# Fitting a nanobody to the core-binding domain of XerC

How does a binder cover a surface that mixes oily side chains with charged ones? Burying a hydrocarbon pays, but burying a charge without a partner costs. This site on the core-binding domain of the tyrosine recombinase XerC, from Nitrobacter winogradskyi, offers both, on helices and an adjoining loop.

Target: SDIGQQIVRWLTHLRAERRLSPKTLEAYARDVRQCLMFLGQHWSEQVTLEGFVALEPADIRSFMAARRADDIGGRSLMRSLAGLRSFARFLE

Starting nanobody: QVQLVESGGGLVQPGGSLRLSCAASGSISGILDMGWYRQAPGEQRESVASMFQDGGTIYADSVKGRFTISRDNAKNTVALQMNSLKPEDTAVYYCHAFLSSSGLFRDYWGQGTQVTVSS

Folding the sequences together gives this model.
């Protein structure tokens, strides 16, 4: 899909910069993957690039609440936001 | 409806080599990345190596220089060549795939294959 191709381009871009450790890159990829899987369930419909760019604070809060329910610690929650922000910035 | 089938695990002496293979079958159009994770007893599952659709790779620091991920697009397979194996590489190795189909995203995991490095 459109957004799936952007994920690949984003991670390739981050890898090429060589500023992030492999562990951080894997974590960013995992967090964005989990967000996309959550949004498909949350919206009960396709996750499009247009839909992702139009995310509202309520959507972000719902994702974070789901991560918290999965016993994700505070540091992991902050990392999830960093990964999402990095991806969102790339899409601008 | 994607199945991932691992093969190639086993028992090997320290310093030895093994080659793992993972074949994806089913509704496999839309795979965005494939890779390998491992889990030792009492440990959390950790990423070992990943290969993205454009050929880019990421390796864990602990395996960099010793393991090589490769793929065969015609057969939708990825392989992990593991050289200079150490006892700390002992784990169950899992194949993983992430894919998109019609704007919906899914993870898939294999059943795992045991790798044991012991004298």
């Amino acid at each position: 899909s459109d957004i799936g191709q952007q994920i690949v381009r984003w991670l390739t871009h981050l890898r090429a910069e060589r500023r992030l450790s492999p562990k951080t890159l894997e974590a960013y990829a995992r967090d964005v993957r989990q967000c996309l899987m959550f949004l498909g369930q949350h919206w009960s419909e396709q996750v499009t690039l247009e839909g992702f760019v139009a995310l509202e604070p309520a959507d972000i809060r719902s994702f974070m609440a789901a991560r918290r329910a999965d016993d994700i610690g505070g540091r992991s929650l902050m990392r999830s936001l960093a990964g999402l922000r990095s991806f969102a910035r790339f899409l601008e | 409806q994607v199945q991932l089938v691992e093969s190639g695990g086993g028992l090997v002496q320290p310093g030895g080599s093994l080659r793992l293979s993972c074949a994806a079958s089913g509704s496999i159009s839309g795979i965005l990345d494939m890779g390998w994770y491992r889990q030792a007893p009492g440990e959390q599952r950790e990423s070992v190596a990943s290969m993205f659709q454009d050929g880019g790779t990421i390796y864990a620091d602990s395996v960099k220089g010793r393991f090589t991920i490769s793929r065969d697009n015609a057969k939708n397979t990825v392989a992990l060549q593991m050289n200079s194996l150490k006892p700390e590489d002992t784990a169950v190795y899992y194949c993983h795939a992430f894919l998109s189909s019609s704007g919906l995203f899914r993870d898939y995991w294999g059943q795992g294959t045991q790798v044991t490095v012991s004298s």

All structures and shifts in binding here come from computation, not measurement. Numbering runs sequentially along each chain, with no antibody scheme. Every change is in the nanobody, and each mutant is compared with the template, the best design so far.

## CDR2 and the tip of CDR3

What happens with T57V in CDR2 and G103R in CDR3? Predicted binding is much weaker, with no reliable pose. T57 only grazes target R15, whereas G103 shares a backbone hydrogen bond with target V47. That bond may depend on glycine's flexibility.

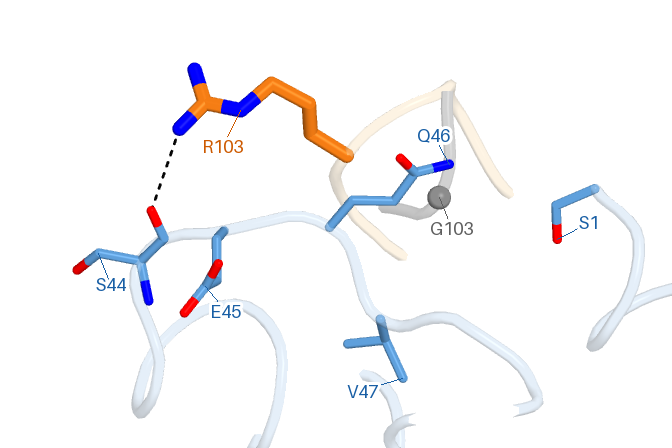
G103R near target S44 to V47, with the old side chain gray, the new one orange and target residues blue. Only one of the repeated predictions is pictured each time, with dashes for its possible hydrogen bonds; a bond that most other predictions lack is treated as absent in the text.

What about I58L+G103Y? The modelled interface deteriorates, and placement is again uncertain. I58 lies against target P22 and L25, where leucine's different branching could matter, though losing the glycine is also a suspect.

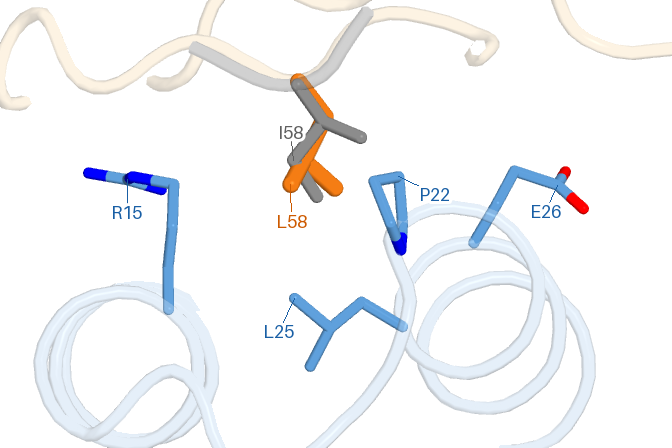
I58L beside target R15, P22, L25 and E26.

How does CDR2 take F52H+T57D? The predicted effect is strongly negative, and no convincing complex forms. F52 rests on target L11, which a polar histidine probably suits less well.

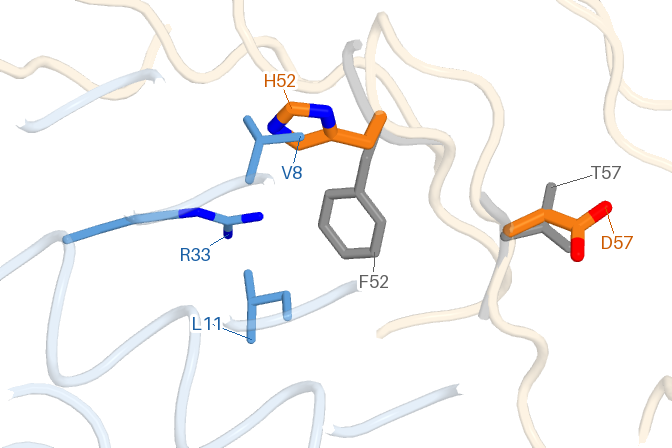
F52H+T57D laid onto the earlier pose, with target V8, L11 and R33.

And S102G+D107E, both in CDR3? The modelled interface improves, making this the template. G102 keeps the backbone hydrogen bond to target Q46, which needs no side chain, and E107 still touches target M37. Binder F105 gains M37 while binder Q53 leaves target V8. These small shifts offer no clear cause.

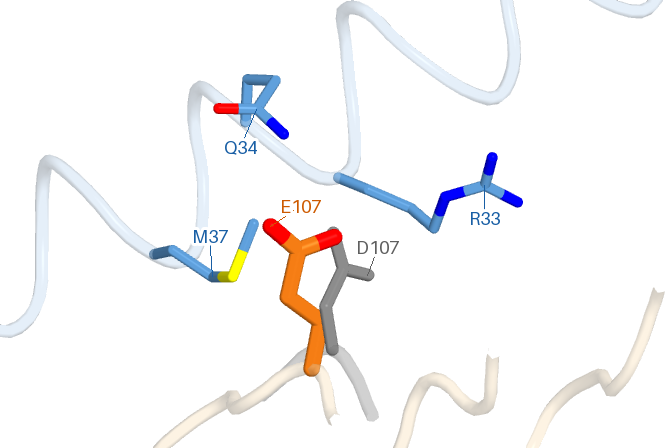
D107E beside target R33, Q34 and M37.

## The target's first helix and its surroundings

What follows from Y59F+F105V? Predicted binding weakens sharply, leaving no dependable pose. Y59 merely brushes target P22, but F105 spans target I3, G4, L36, M37 and V47. Valine is probably too short to bridge that patch.

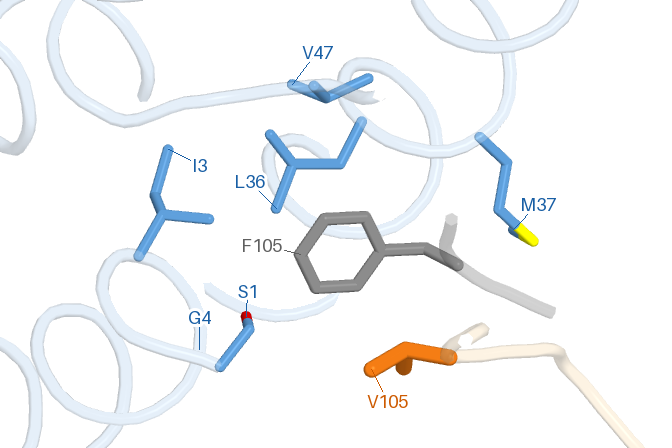
F105V laid onto the earlier pose, among target I3, G4, L36, M37 and V47.

Where does T57W+E107M lead? The predicted effect is negative, and the nanobody docks differently. M107 meets target G4 and V8 instead of M37, while W57 leaves target R15 and skims R67 and I72. The added hydrophobic surface may favor a competing arrangement.

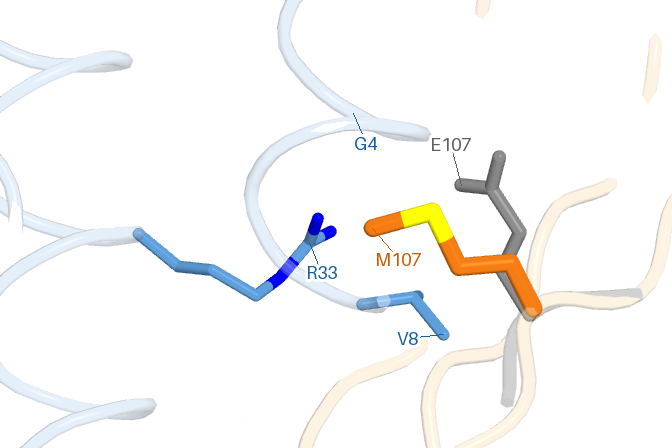
E107M near target G4, V8 and R33, with the old binder laid onto the new pose.

What does G56L+L104F do? Predicted binding is much stronger, and this becomes the template. G56 hardly reached target R15; L56 now covers target V8 and L11. L104 only skirted the target's loop, whereas F104 lies against S44, E45 and Q46. Binder F98 also reaches target L36. The extra buried surface plausibly outweighs the lost hydrogen bond from binder D54 to target T12.

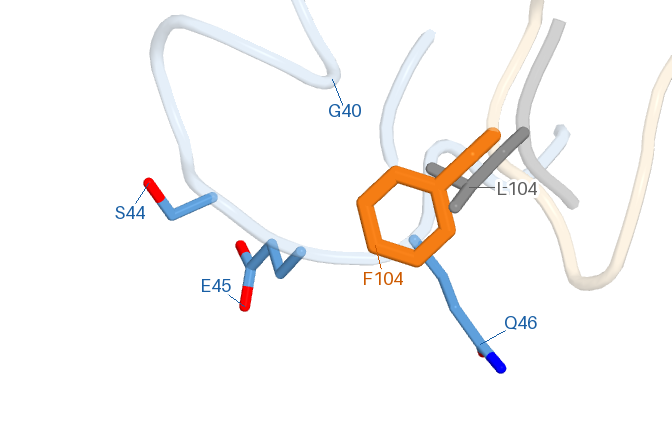
L104F beside target G40, S44, E45 and Q46.

How does F52Y+S100T fare? The modelled interface improves, so both changes are kept. Y52 adds target I7 to V8 and L11, and binder Q53 meets target G4. T100 has no lasting contact, where serine grazed target S1. Binder G102 and G103 lose their backbone hydrogen bonds, and F104 leaves target Q46, so better coverage of the helix may compensate.

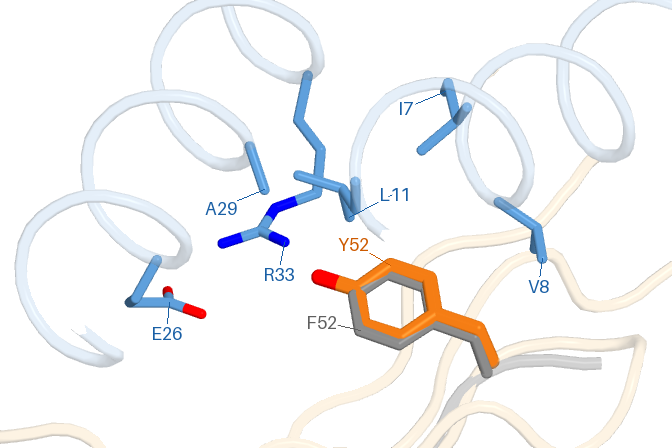
F52Y with target I7, V8, L11 and R33.

## The rings of the binding loops and their neighbors

What comes of F98P+R106E? The predicted effect is severely negative, with no trustworthy pose. R106 scarcely meets target M37, but F98 covers target R33, L36 and M37. Proline removes that aromatic surface and may distort CDR3; the charge reversal could also contribute.

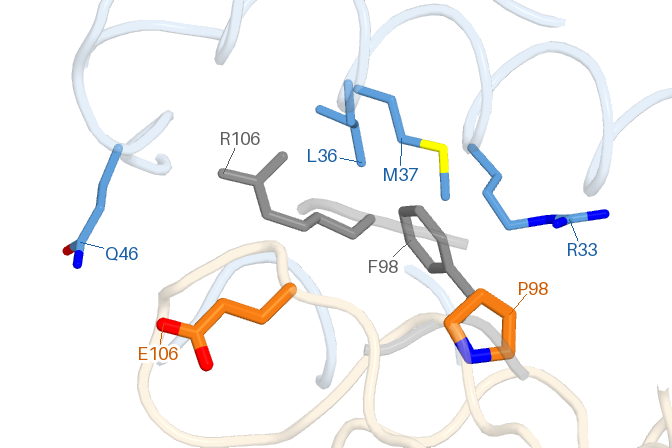
F98P+R106E near target R33, L36, M37 and Q46.

How about F104S+F105W? Predicted binding is weaker. S104 gives up the ring's contacts with target G40, S44 and E45, and the larger W105 holds target I3 and L36 but misses V47. Target I7 passes from binder Y52 to L32. Losing hold of the target's loop is a likely cost.

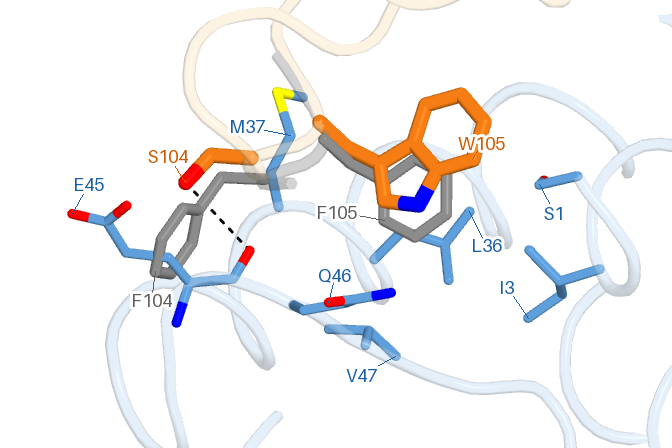
F104S+F105W with target I3, L36, E45, Q46 and V47.

What is the effect of L56K+F104Y? The modelled interface deteriorates badly, and the pose shifts. K56 finds no stable partner, while Y104 ends up at target R15, away from the loop. A charged lysine probably cannot replace leucine on the nonpolar target V8 and L11.

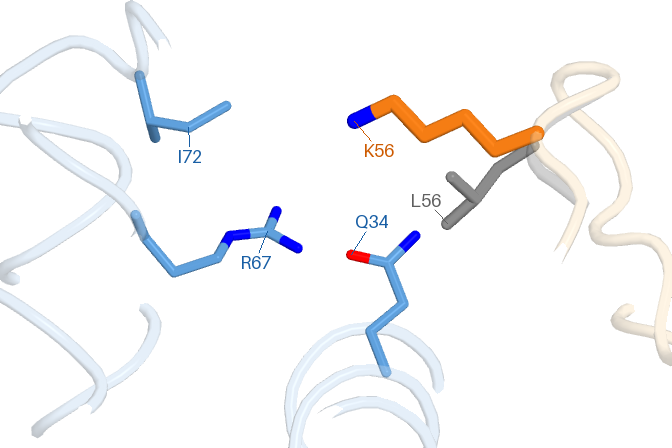
L56K with target Q34, R67 and I72, the old binder laid onto the new pose.

And G103D+R106S? Predicted binding is essentially unchanged, and the template stays. D103 rests on target Q46, which glycine only brushed, and S106 remains marginal to target M37. With its backbone bond already gone, position 103 may no longer need glycine.

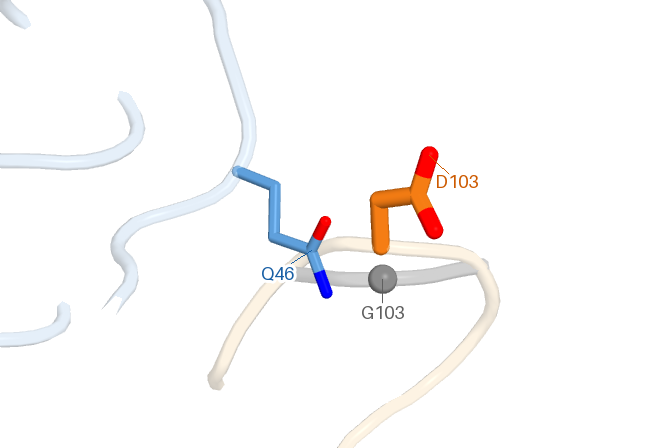
G103D beside target Q46.

What happens with F98L+F105L? The predicted effect is large and negative, and the complex cannot be placed with confidence. Both rings touch target L36, with F98 extending to R33 and M37, and F105 to I3 and V47. Leucine is hydrophobic too, so size and flatness seem to matter.

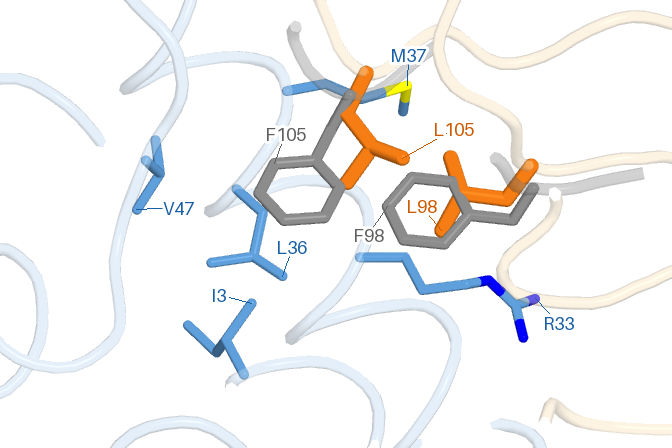
F98L+F105L among target I3, R33, L36, M37 and V47.

What does Y52F+G103D bring? The modelled interface holds about level, and neither change is adopted. F52 keeps target I7 and L11 but loses V8, D103 again meets target Q46, and binder Q53 hydrogen-bonds to the backbone of target S1. The tyrosine's hydroxyl appears dispensable here.

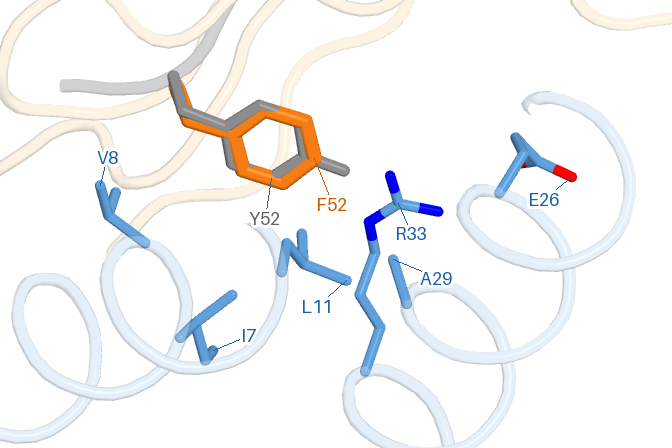
Y52F with target I7, V8, L11 and R33.

## From target R33 to the adjoining loop

How does T57D+F98W turn out? Predicted binding is far weaker. D57 preserves the template's backbone hydrogen bond to target R15, but W98 trades target L36 for Q34. Around target R33, binder Y37 and H96 lose contact while L32, Y52 and F105 gain it, and Y52 leaves target I7. The bulkier ring may force this rearrangement.

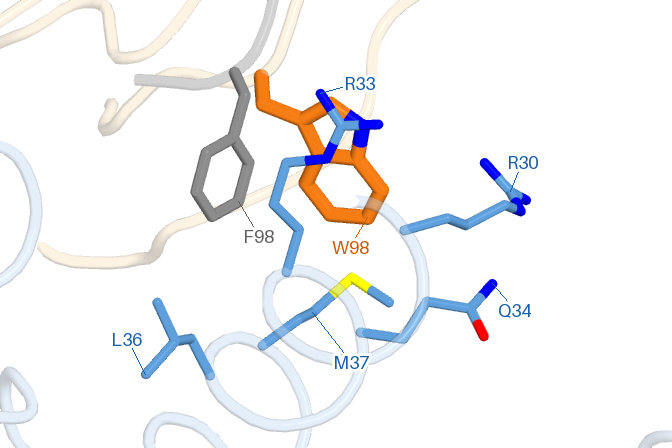
F98W beside target R33, Q34, L36 and M37.

What about F98H+F105L? The modelled interface deteriorates greatly. H98 hydrogen-bonds to target R33 but loses L36, and L105 touches target L36 and M37 while missing I3 and V47. Binder Y37 and H96 again release R33 as L32 and Y52 engage it. New hydrogen bonds apparently do not repay the lost packing.

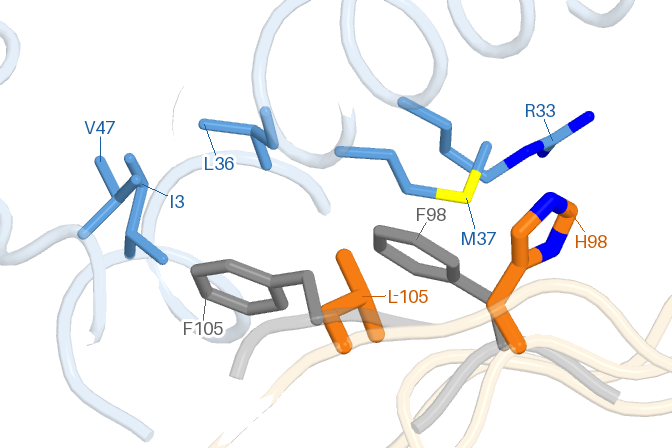
F98H+F105L among target I3, R33, L36, M37 and V47.

Where does F105S+E107D leave us? The predicted effect is negative. S105 abandons target I3, L36 and V47, just grazing M37. D107 leaves M37 for a salt bridge with target R33 and a hydrogen bond to Q34, but binder D33 loses its own bridge to R33. One ion pair replaces another, which probably cannot offset the missing ring.

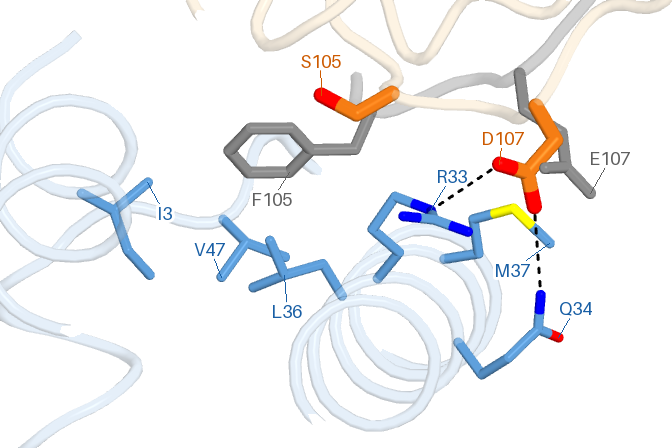
F105S+E107D with target I3, R33, Q34, L36 and V47.

And S50D+G102Y? Predicted binding is much weaker, with no credible pose. S50 lies at the edge of target E26, which would likely repel an aspartate. G102 hardly touches target Q46, but a tyrosine could restrict the turn of CDR3.

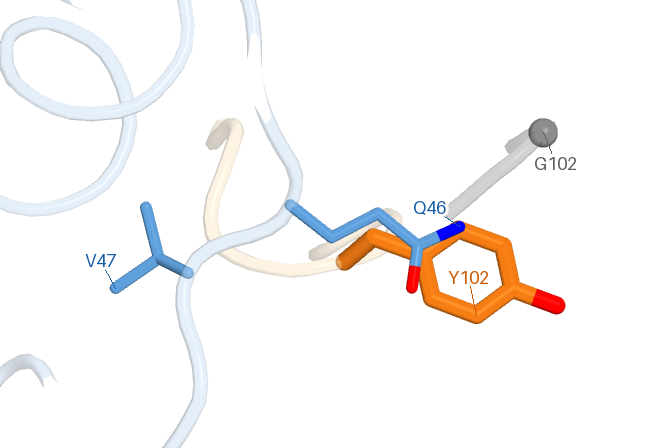
G102Y laid onto the earlier pose, near target Q46 and V47.

## What this target asks of a binder

The best design carries F52Y+G56L+S100T+S102G+L104F+D107E. Its modelled interface is confident, and its predicted binding is much stronger than at the start.

Final nanobody: QVQLVESGGGLVQPGGSLRLSCAASGSISGILDMGWYRQAPGEQRESVASMYQDGLTIYADSVKGRFTISRDNAKNTVALQMNSLKPEDTAVYYCHAFLTSGGFFREYWGQGTQVTVSS

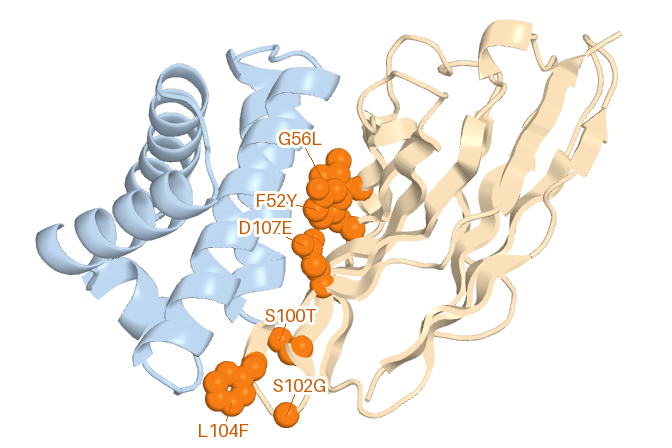
The final complex, target pale blue and binder pale orange, with side chains that differ from the start as orange spheres.

Every mutant carries a pair of changes, so credit to single positions remains an inference. The predictions favor phenylalanine at binder 98 and 105, covering target I3, L36, M37, V47 and the stem of R33. Every mutant that replaces either ring does worse, whether the substitute is smaller, larger or more polar.

On the first helix, they favor tyrosine or phenylalanine at binder 52 and leucine at 56, over target I7, V8 and L11. Phenylalanine at 104 suits the target's loop, and binder I58 covers target P22 and L25. The polar groups retain partners: binder D33 pairs with target R33, and binder Y37 hydrogen-bonds to target E26 and R33.

Binder 103 and 106 appear more forgiving in this design. The predictions argue against a charge on the nonpolar helix face, an acid beside target E26, bulk at binder 102, and trading a well-fitted ring for an extra polar bond.